# Designing a minibinder against ribosome-binding factor A

The target is bacterial ribosome-binding factor A: MSIRTERVASVIKERIGEILIHDYSDPSNGFITVTDVKMTPDLKIAKVYFSVFGNEIVQSKAMKMLEGGKQHIRGMVASSVRLKFAPALQFFLDHTLEEADRINRLINKIHENDNKPSDDSE

The starting binder is: MRAFKRALEEFERAGALSSRLRRSFRRILDRVGIVGSPLEELQTLIEIASLIQRLAERKGLEDRPRIQRLYDKMGDIIEQQKRVYASQ

Computed backbone of the complex, before any changes:
């Protein structure tokens, strides 16, 4: 949870988000977006969480499609970050199925600069 | 963005979305339209569509023709937004 790992994760999230939209999201593949990226402290692994919208066929094959493109995606990410070695990518389907949790994450993403005085301290 | 917000109302009428969730999603879309980048707008649309699809599945509504037509509408709206994003 260092500032450096959070900064690297943010850059990777933006870049992979662009890649998934441009290269992997269309009617035949489904619409795929990055919901979160978490780096290991040594910056060697980027854990990429994604979600999919589309018919049952594309839902069932999305992970296999991303795993097949993993090295291509890693290469494109490597050109966007200034690390000695490009991090390995691990893809995870976002398993947050509880609507409250996903809605709260969406709300918090939009309000991330908001200083909430009514956190647990209320 | 307006077409997607209207689709939220249709999902509510079809039983896939509560009024509270529809209003919450609408508020999220309003905010990202003001402060978000074009990429963030597109990602938000996709994430909300994915959530609605999961909610409809959990309620057993996914096989209803009305729900499938609404999925097609969301897909069309997202694809159109993607073209706008790609044209920069």
């Amino acid at each position: 949870m260092s500032i450096r790992t959070e900064r690297v994760a943010s850059v990777i999230k933006e870049r992979i988000g662009e890649i998934l939209i441009h290269d992997y999201s269309d009617p035949s593949n489904g619409f795929i977006t990055v919901t979160d990226v978490k780096m290991t402290p040594d910056l060697k692994i980027a854990k990429v969480y994604f979600s999919v919208f589309g018919n049952e066929i594309v839902q069932s094959k999305a992970m296999k499609m991303l795993e097949g493109g993993k090295q291509h995606i890693r290469g494109m990410v490597a050109s966007s970050v200034r690390l000695k070695f490009a991090p390995a990518l691990q893809f995870f389907l976002d398993h947050t199925l509880e609507e409250a949790d996903r809605i709260n994450r969406l709300i918090n993403k939009i309000h991330e600069n908001d200083n909430k005085p009514s956190d647990d301290s209320e | 963005m307006r077409a997607f917000k209207r689709a939220l109302e249709e999902f509510e009428r079809a039983g896939a979305l509560s009024s509270r969730l529809r209003r919450s999603f609408r508020r999220i879309l309003d905010r990202v339209g003001i402060v978000g980048s074009p990429l963030e707008e597109l990602q938000t649309l996709i994430e909300i569509a994915s959530l609605i699809q999961r909610l409809a599945e959990r309620k057993g509504l996914e096989d209803r023709p009305r729900i499938q037509r609404l999925y097609d509408k969301m897909g069309d709206i997202i694809e159109q937004q993607k073209r706008v994003y790609a044209s920069q």

All structures and binding outcomes here are computational predictions, and none has been measured.

## Helix 3 and its flanks

We begin with L51V in binder helix 3, where leucine rests against target R102. Introducing it increases predicted affinity, and the variant becomes the working design. Valine keeps that contact and adds target I103, so a shorter, branched side chain probably fits this target helix better.

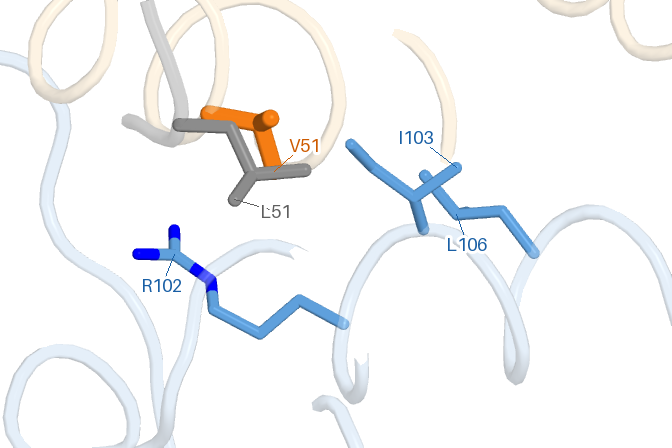
L51V beside target R102, I103 and L106, with the old side chain gray, the new one orange and target residues blue. These views use one predicted model apiece and draw its polar contacts as dashes; the description keeps to bonds found in a majority of the models.

Next is E79W in helix 4, where glutamate lies against target P27 and F31. Predicted affinity is about the same, so E79 stays. Tryptophan also reaches target D26, but binder Y85 leaves target H22, and the gains and losses may cancel.

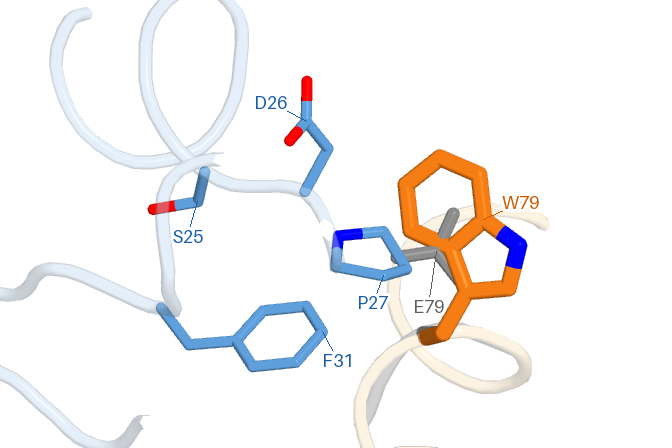
E79W near target D26, P27 and F31.

D30R+Q53E changes a helix 2 aspartate with no steady partner and a helix 3 glutamine that touches target F53 and hydrogen-bonds to the target G54 backbone. According to the prediction, this variant binds far worse than the working design. It cannot be placed reliably, so its contacts are unknown. Losing glutamine's hydrogen-bond donor and adding charge near target E56 could hurt, though D30R may contribute.

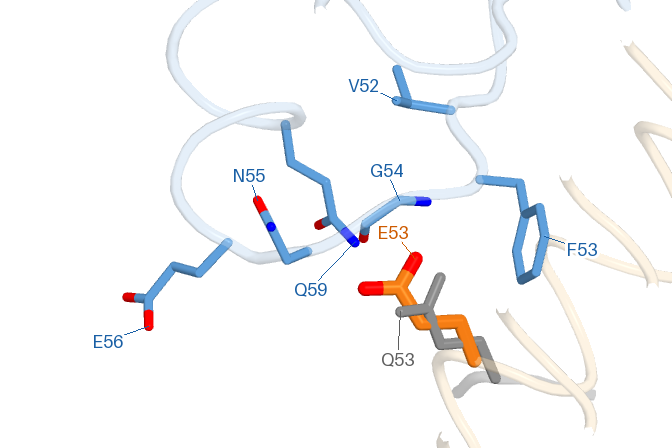
Q53E laid onto the earlier pose, near target F53, G54 and E56.

In E47L+A86L, the helix 3 glutamate touches target T35 and L106 and pairs with target R105, but sits near the like charge of target D94. The helix 4 alanine grazes target H22. Introducing both swaps raises predicted affinity, and both are carried forward. The pose shifts: L86 settles against target H22, L47 makes only light contact, and binder R54 hydrogen-bonds to the target V52 backbone. Relieved repulsion or added nonpolar contact could explain the gain, but neither swap is tested alone.

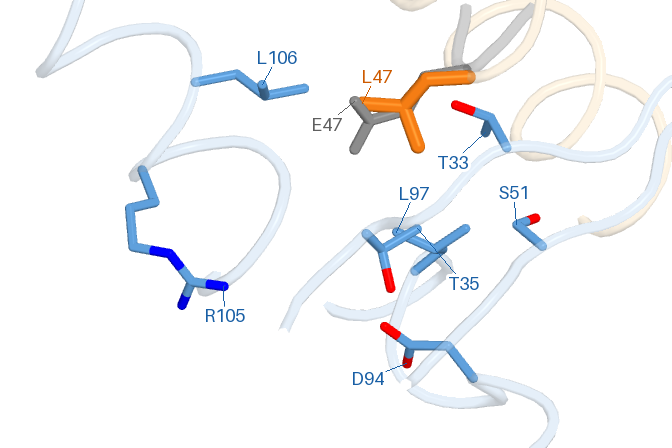
E47L among target T35, D94, R105 and L106.

## Around the target's F53 strand

S50R replaces a helix 3 serine lying against target F53. Modelled affinity holds roughly level, and the swap is not kept. Arginine brushes the target's S51–G54 stretch, Q59 and E99, while binder R54 loses its backbone hydrogen bond, perhaps an even trade.

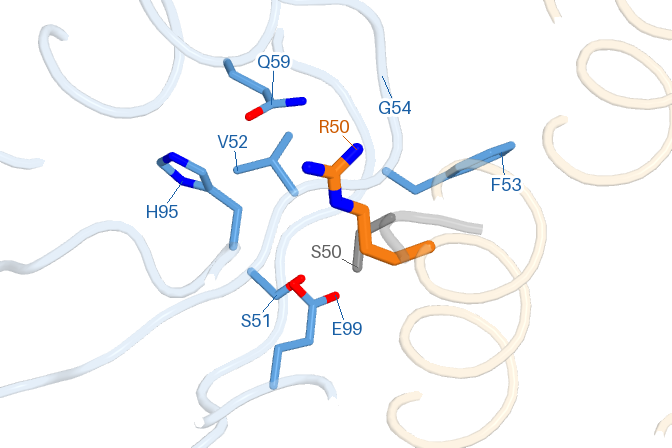
S50R near target S51, V52, F53, Q59 and E99.

G75D alters a helix 4 glycine that just reaches target F31 and F53. The variant is predicted to bind worse than the working design. The contacts are unchanged and do not explain this, although a carboxylate beside aromatic rings may be poorly solvated.

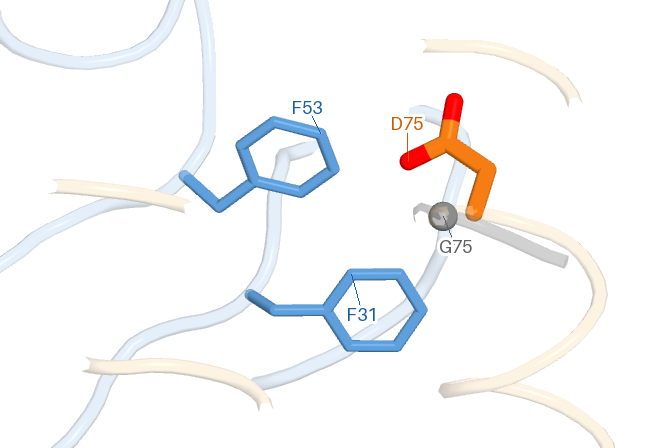
G75D beside target F31 and F53.

V51I revisits the valine, which has no steady target partner in the shifted pose. Introducing isoleucine leaves predicted affinity essentially unchanged, so valine remains. The extra carbon reaches target E99, apparently to little benefit.

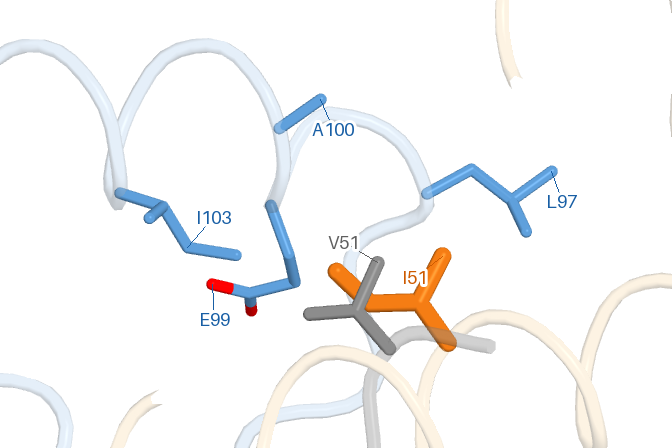
V51I near target E99, A100 and I103.

S50A trims the hydroxyl from the serine against target F53. Predicted affinity improves, and alanine joins the working design. It keeps the ring contact, and binder R54 gains a salt bridge to target E99. The serine had lost its bond to the target backbone when the pose shifted, so its hydroxyl may have become a liability.

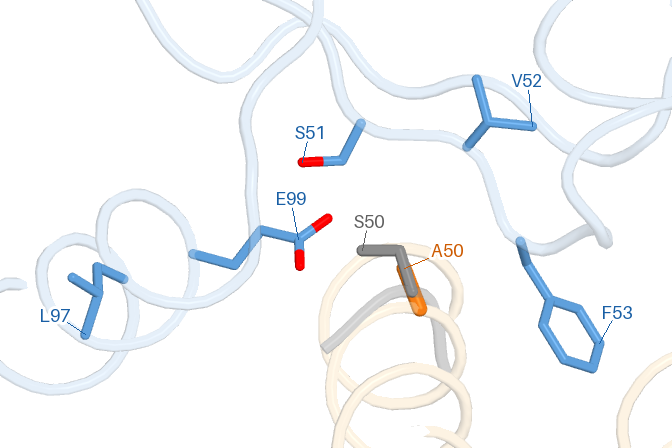
S50A near target V52, F53 and E99.

## Away from the interface and along helix 2

I52V+K73R changes residues in helices 3 and 4 that make no lasting target contact. By the prediction, this variant binds much like the working design, which stands. Neither replacement engages the target, consistent with conservative changes outside the interface.

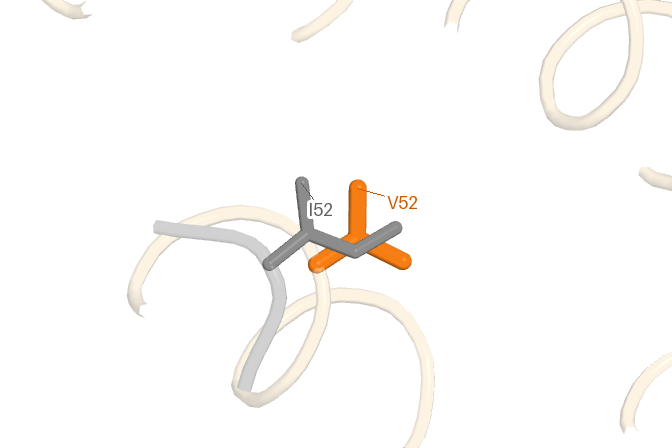
I52V, with no target residue close enough to draw.

F25D replaces the helix 2 phenylalanine that leans on target I103. Introducing aspartate lowers predicted affinity. That contact disappears, the pose shifts, and binder I28 leaves target I107. A short, charged side chain seems a poor match for this greasy face of the target helix.

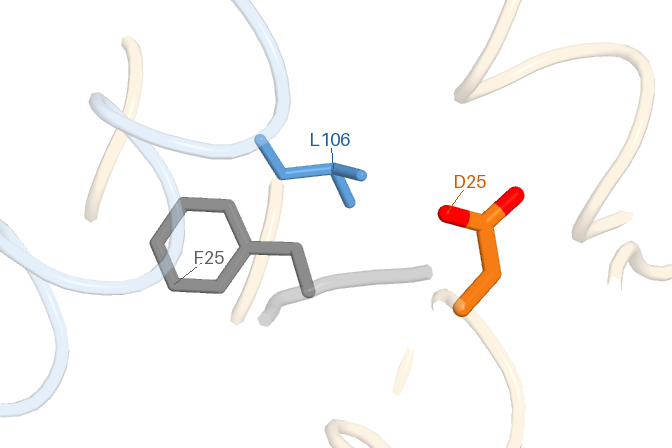
F25D near target L106, with the old binder laid onto the new pose.

## From target I21 across to the strand

In L42W+K82L, both original residues touch target I21, and the helix 4 lysine also contacts target S25 and hydrogen-bonds to its backbone. Predicted affinity falls sharply. Both replacements still reach target I21, but the hydrogen bond is gone and binder A50 leaves target F53. The lost bond and tryptophan's bulk in helix 3 may both matter.

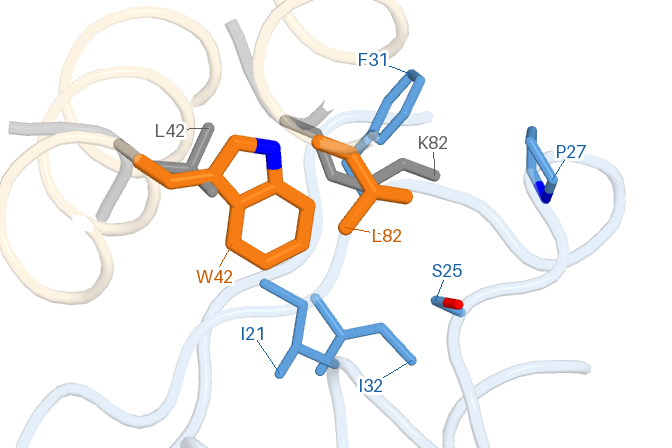
L42W+K82L around target I21, S25 and F31.

Q53S+R54Y replaces the glutamine bonded to the target G54 backbone and the arginine that engages target V52, T96 and E99. The variant is expected to bind far worse than the working design. Serine touches target F53 and tyrosine meets target H95 and T96, but the backbone bonds and salt bridge vanish. Simple packing apparently cannot replace them, though the step does not separate the swaps.

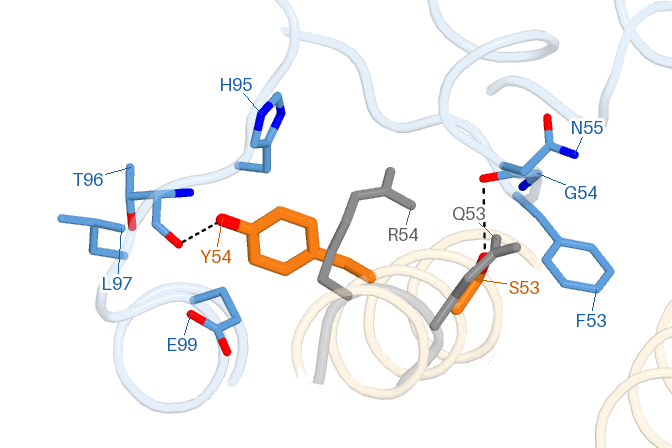
Q53S+R54Y near target F53, G54, H95, T96 and E99.

A50L enlarges the alanine against target F53. Introducing leucine greatly decreases predicted affinity. It touches target S51, V52 and F53, yet binder L39, Q43 and I46 lose contacts along the same helix. Its branched bulk probably props helix 3 away, whereas the flexible arginine tried earlier could bend aside.

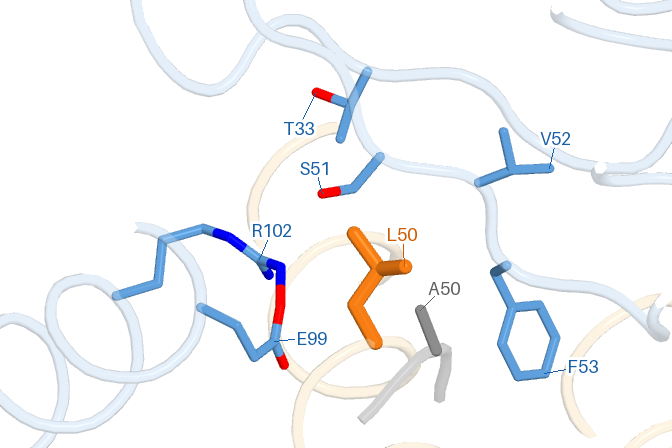
A50L against target S51, V52 and F53.

## The flanking helices

R27V+E79I changes a helix 2 arginine that skims target H111 and the glutamate against target F31. Computed affinity is about the same, and neither swap is kept. Valine meets target I110 and isoleucine retains target F31. Together with E79W, this suggests that position 79 is tolerant.

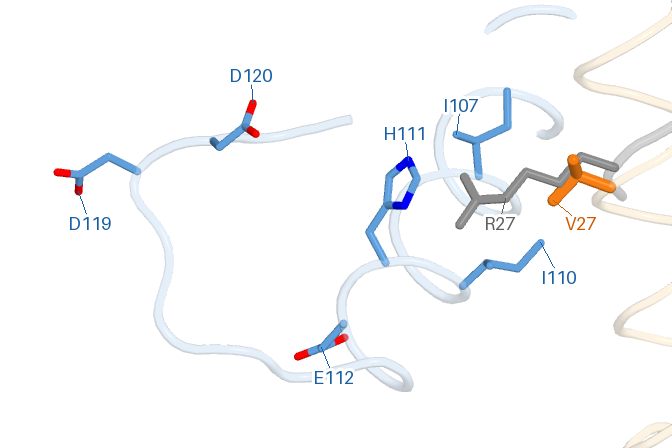
R27V near target I107, I110 and H111.

Y71K replaces a helix 4 tyrosine that sits against target F53. The prediction has this variant binding worse than the working design. Lysine still reaches the ring, but binder L47 and V51 lose target E99. A flexible, charged chain probably supports this patch less well than an aromatic ring.

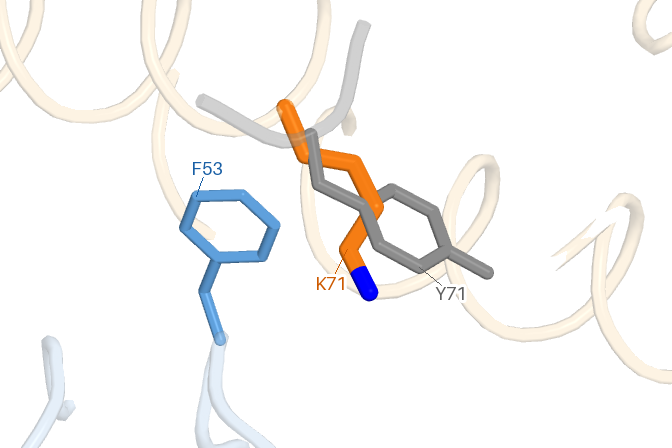
Y71K beside target F53.

## The target's backbone and aromatic patch

Q53I changes only the glutamine that touches target F53 and bonds to the target G54 backbone. Introducing isoleucine reduces predicted affinity. It touches both residues but cannot make the hydrogen bond, and binder A50 and Y71 lose target F53. The amide likely helps hold this region in register.

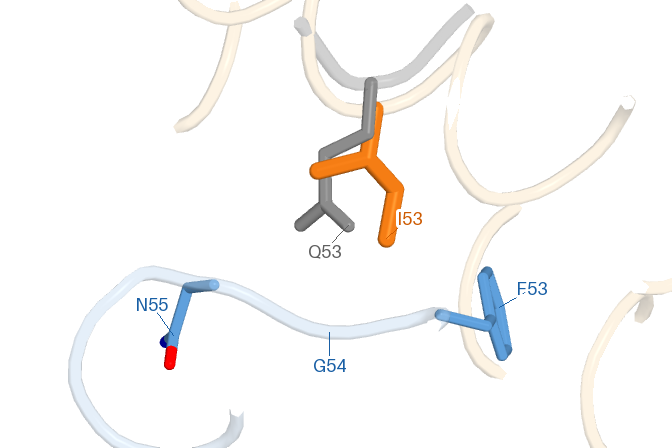
Q53I beside target F53, G54 and N55.

K82L now comes alone, removing the lysine that touches target I21 and bonds to the target S25 backbone. Predicted affinity worsens. Leucine lies against target S25 and F31 without that bond, suggesting that lysine's amino group matters. The larger drop with L42W+K82L implies that tryptophan adds a cost in that pair.

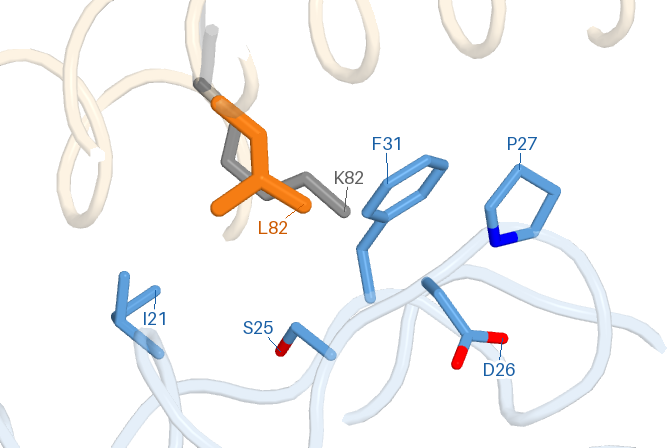
K82L near target I21, S25 and F31.

A50K again replaces the alanine facing target F53. According to the prediction, the variant binds worse than the working design. Lysine hydrogen-bonds to the target V52 backbone while binder R54 loses its own bond there, so it seems to displace a useful interaction while giving up the ring contact.

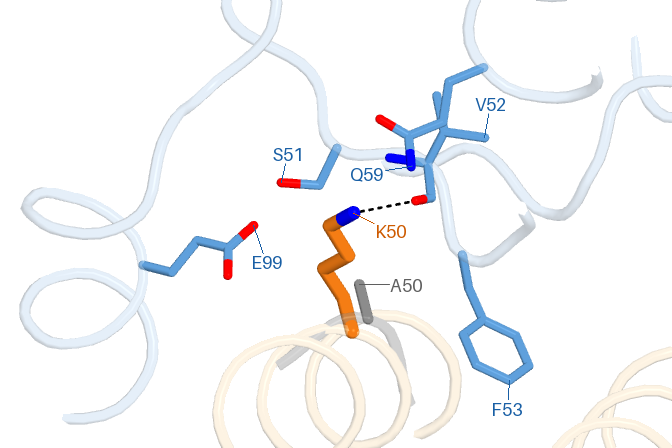
A50K near target V52, F53 and E99.

I48P+I78V changes a helix 3 isoleucine that grazes target I103 and a helix 4 isoleucine spanning target F31 and F53. Introducing the pair strongly decreases predicted affinity. Proline has no steady partner, valine keeps only target F31, and binder R54 loses its salt bridge. Proline may distort helix 3 and valine may be too short, but their effects cannot be separated.

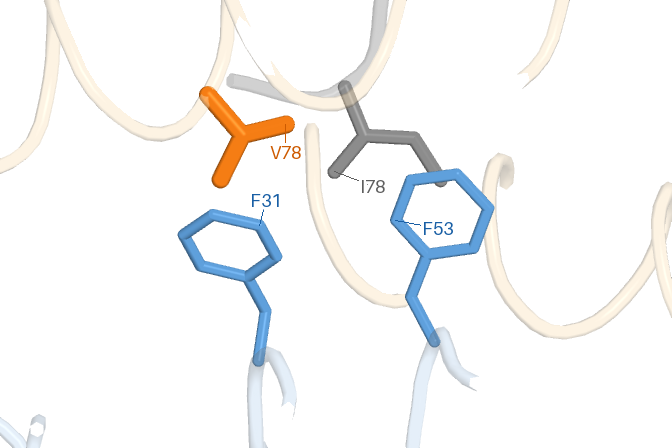
I78V beside target F31 and F53.

## The whole interface

The best design carries E47L+S50A+L51V+A86L and is predicted to bind far better than the start, with a confidently modelled interface.

Its sequence is: MRAFKRALEEFERAGALSSRLRRSFRRILDRVGIVGSPLEELQTLILIAAVIQRLAERKGLEDRPRIQRLYDKMGDIIEQQKRVYLSQ

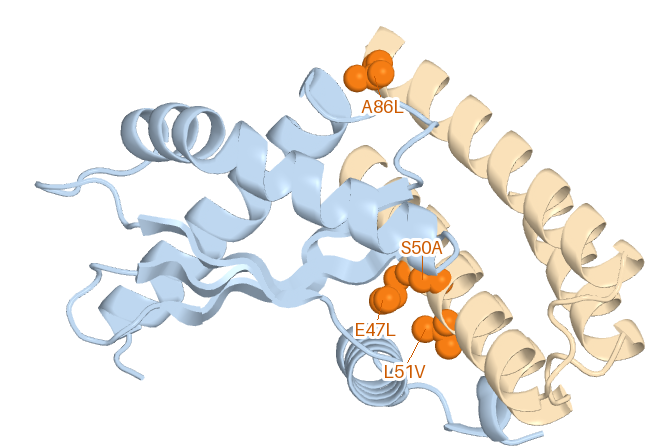
The final complex, with the target pale blue, the binder pale orange and side chains that differ from the start as orange spheres.

The predictions favor a binder that covers the target's nonpolar surfaces. Binder I46, A49, A50, Y71, M74 and I78 surround target F31 and F53. Binder F25 and I28 meet the target helix running through I103 and I110, while binder L42, Y85 and L86 cover the patch at target I21 and H22. Alanine does best at position 50, valine or isoleucine suits 51, and leucines at 47 and 86 are favored as a pair.

They also favor keeping the polar anchors: binder Q53, R54 and K82 bond to the backbones of target G54, V52 and S25, respectively, and R54 pairs with target E99. Binder positions 27, 52, 73 and 79 tolerate the swaps tried without benefit. The changes to avoid are removing those anchors, putting aspartate at 25 or 75 or lysine at 71, and replacing A50 with leucine or lysine. On the weaker evidence of paired swaps, tryptophan at 42 and proline within helix 3 also look unfavorable.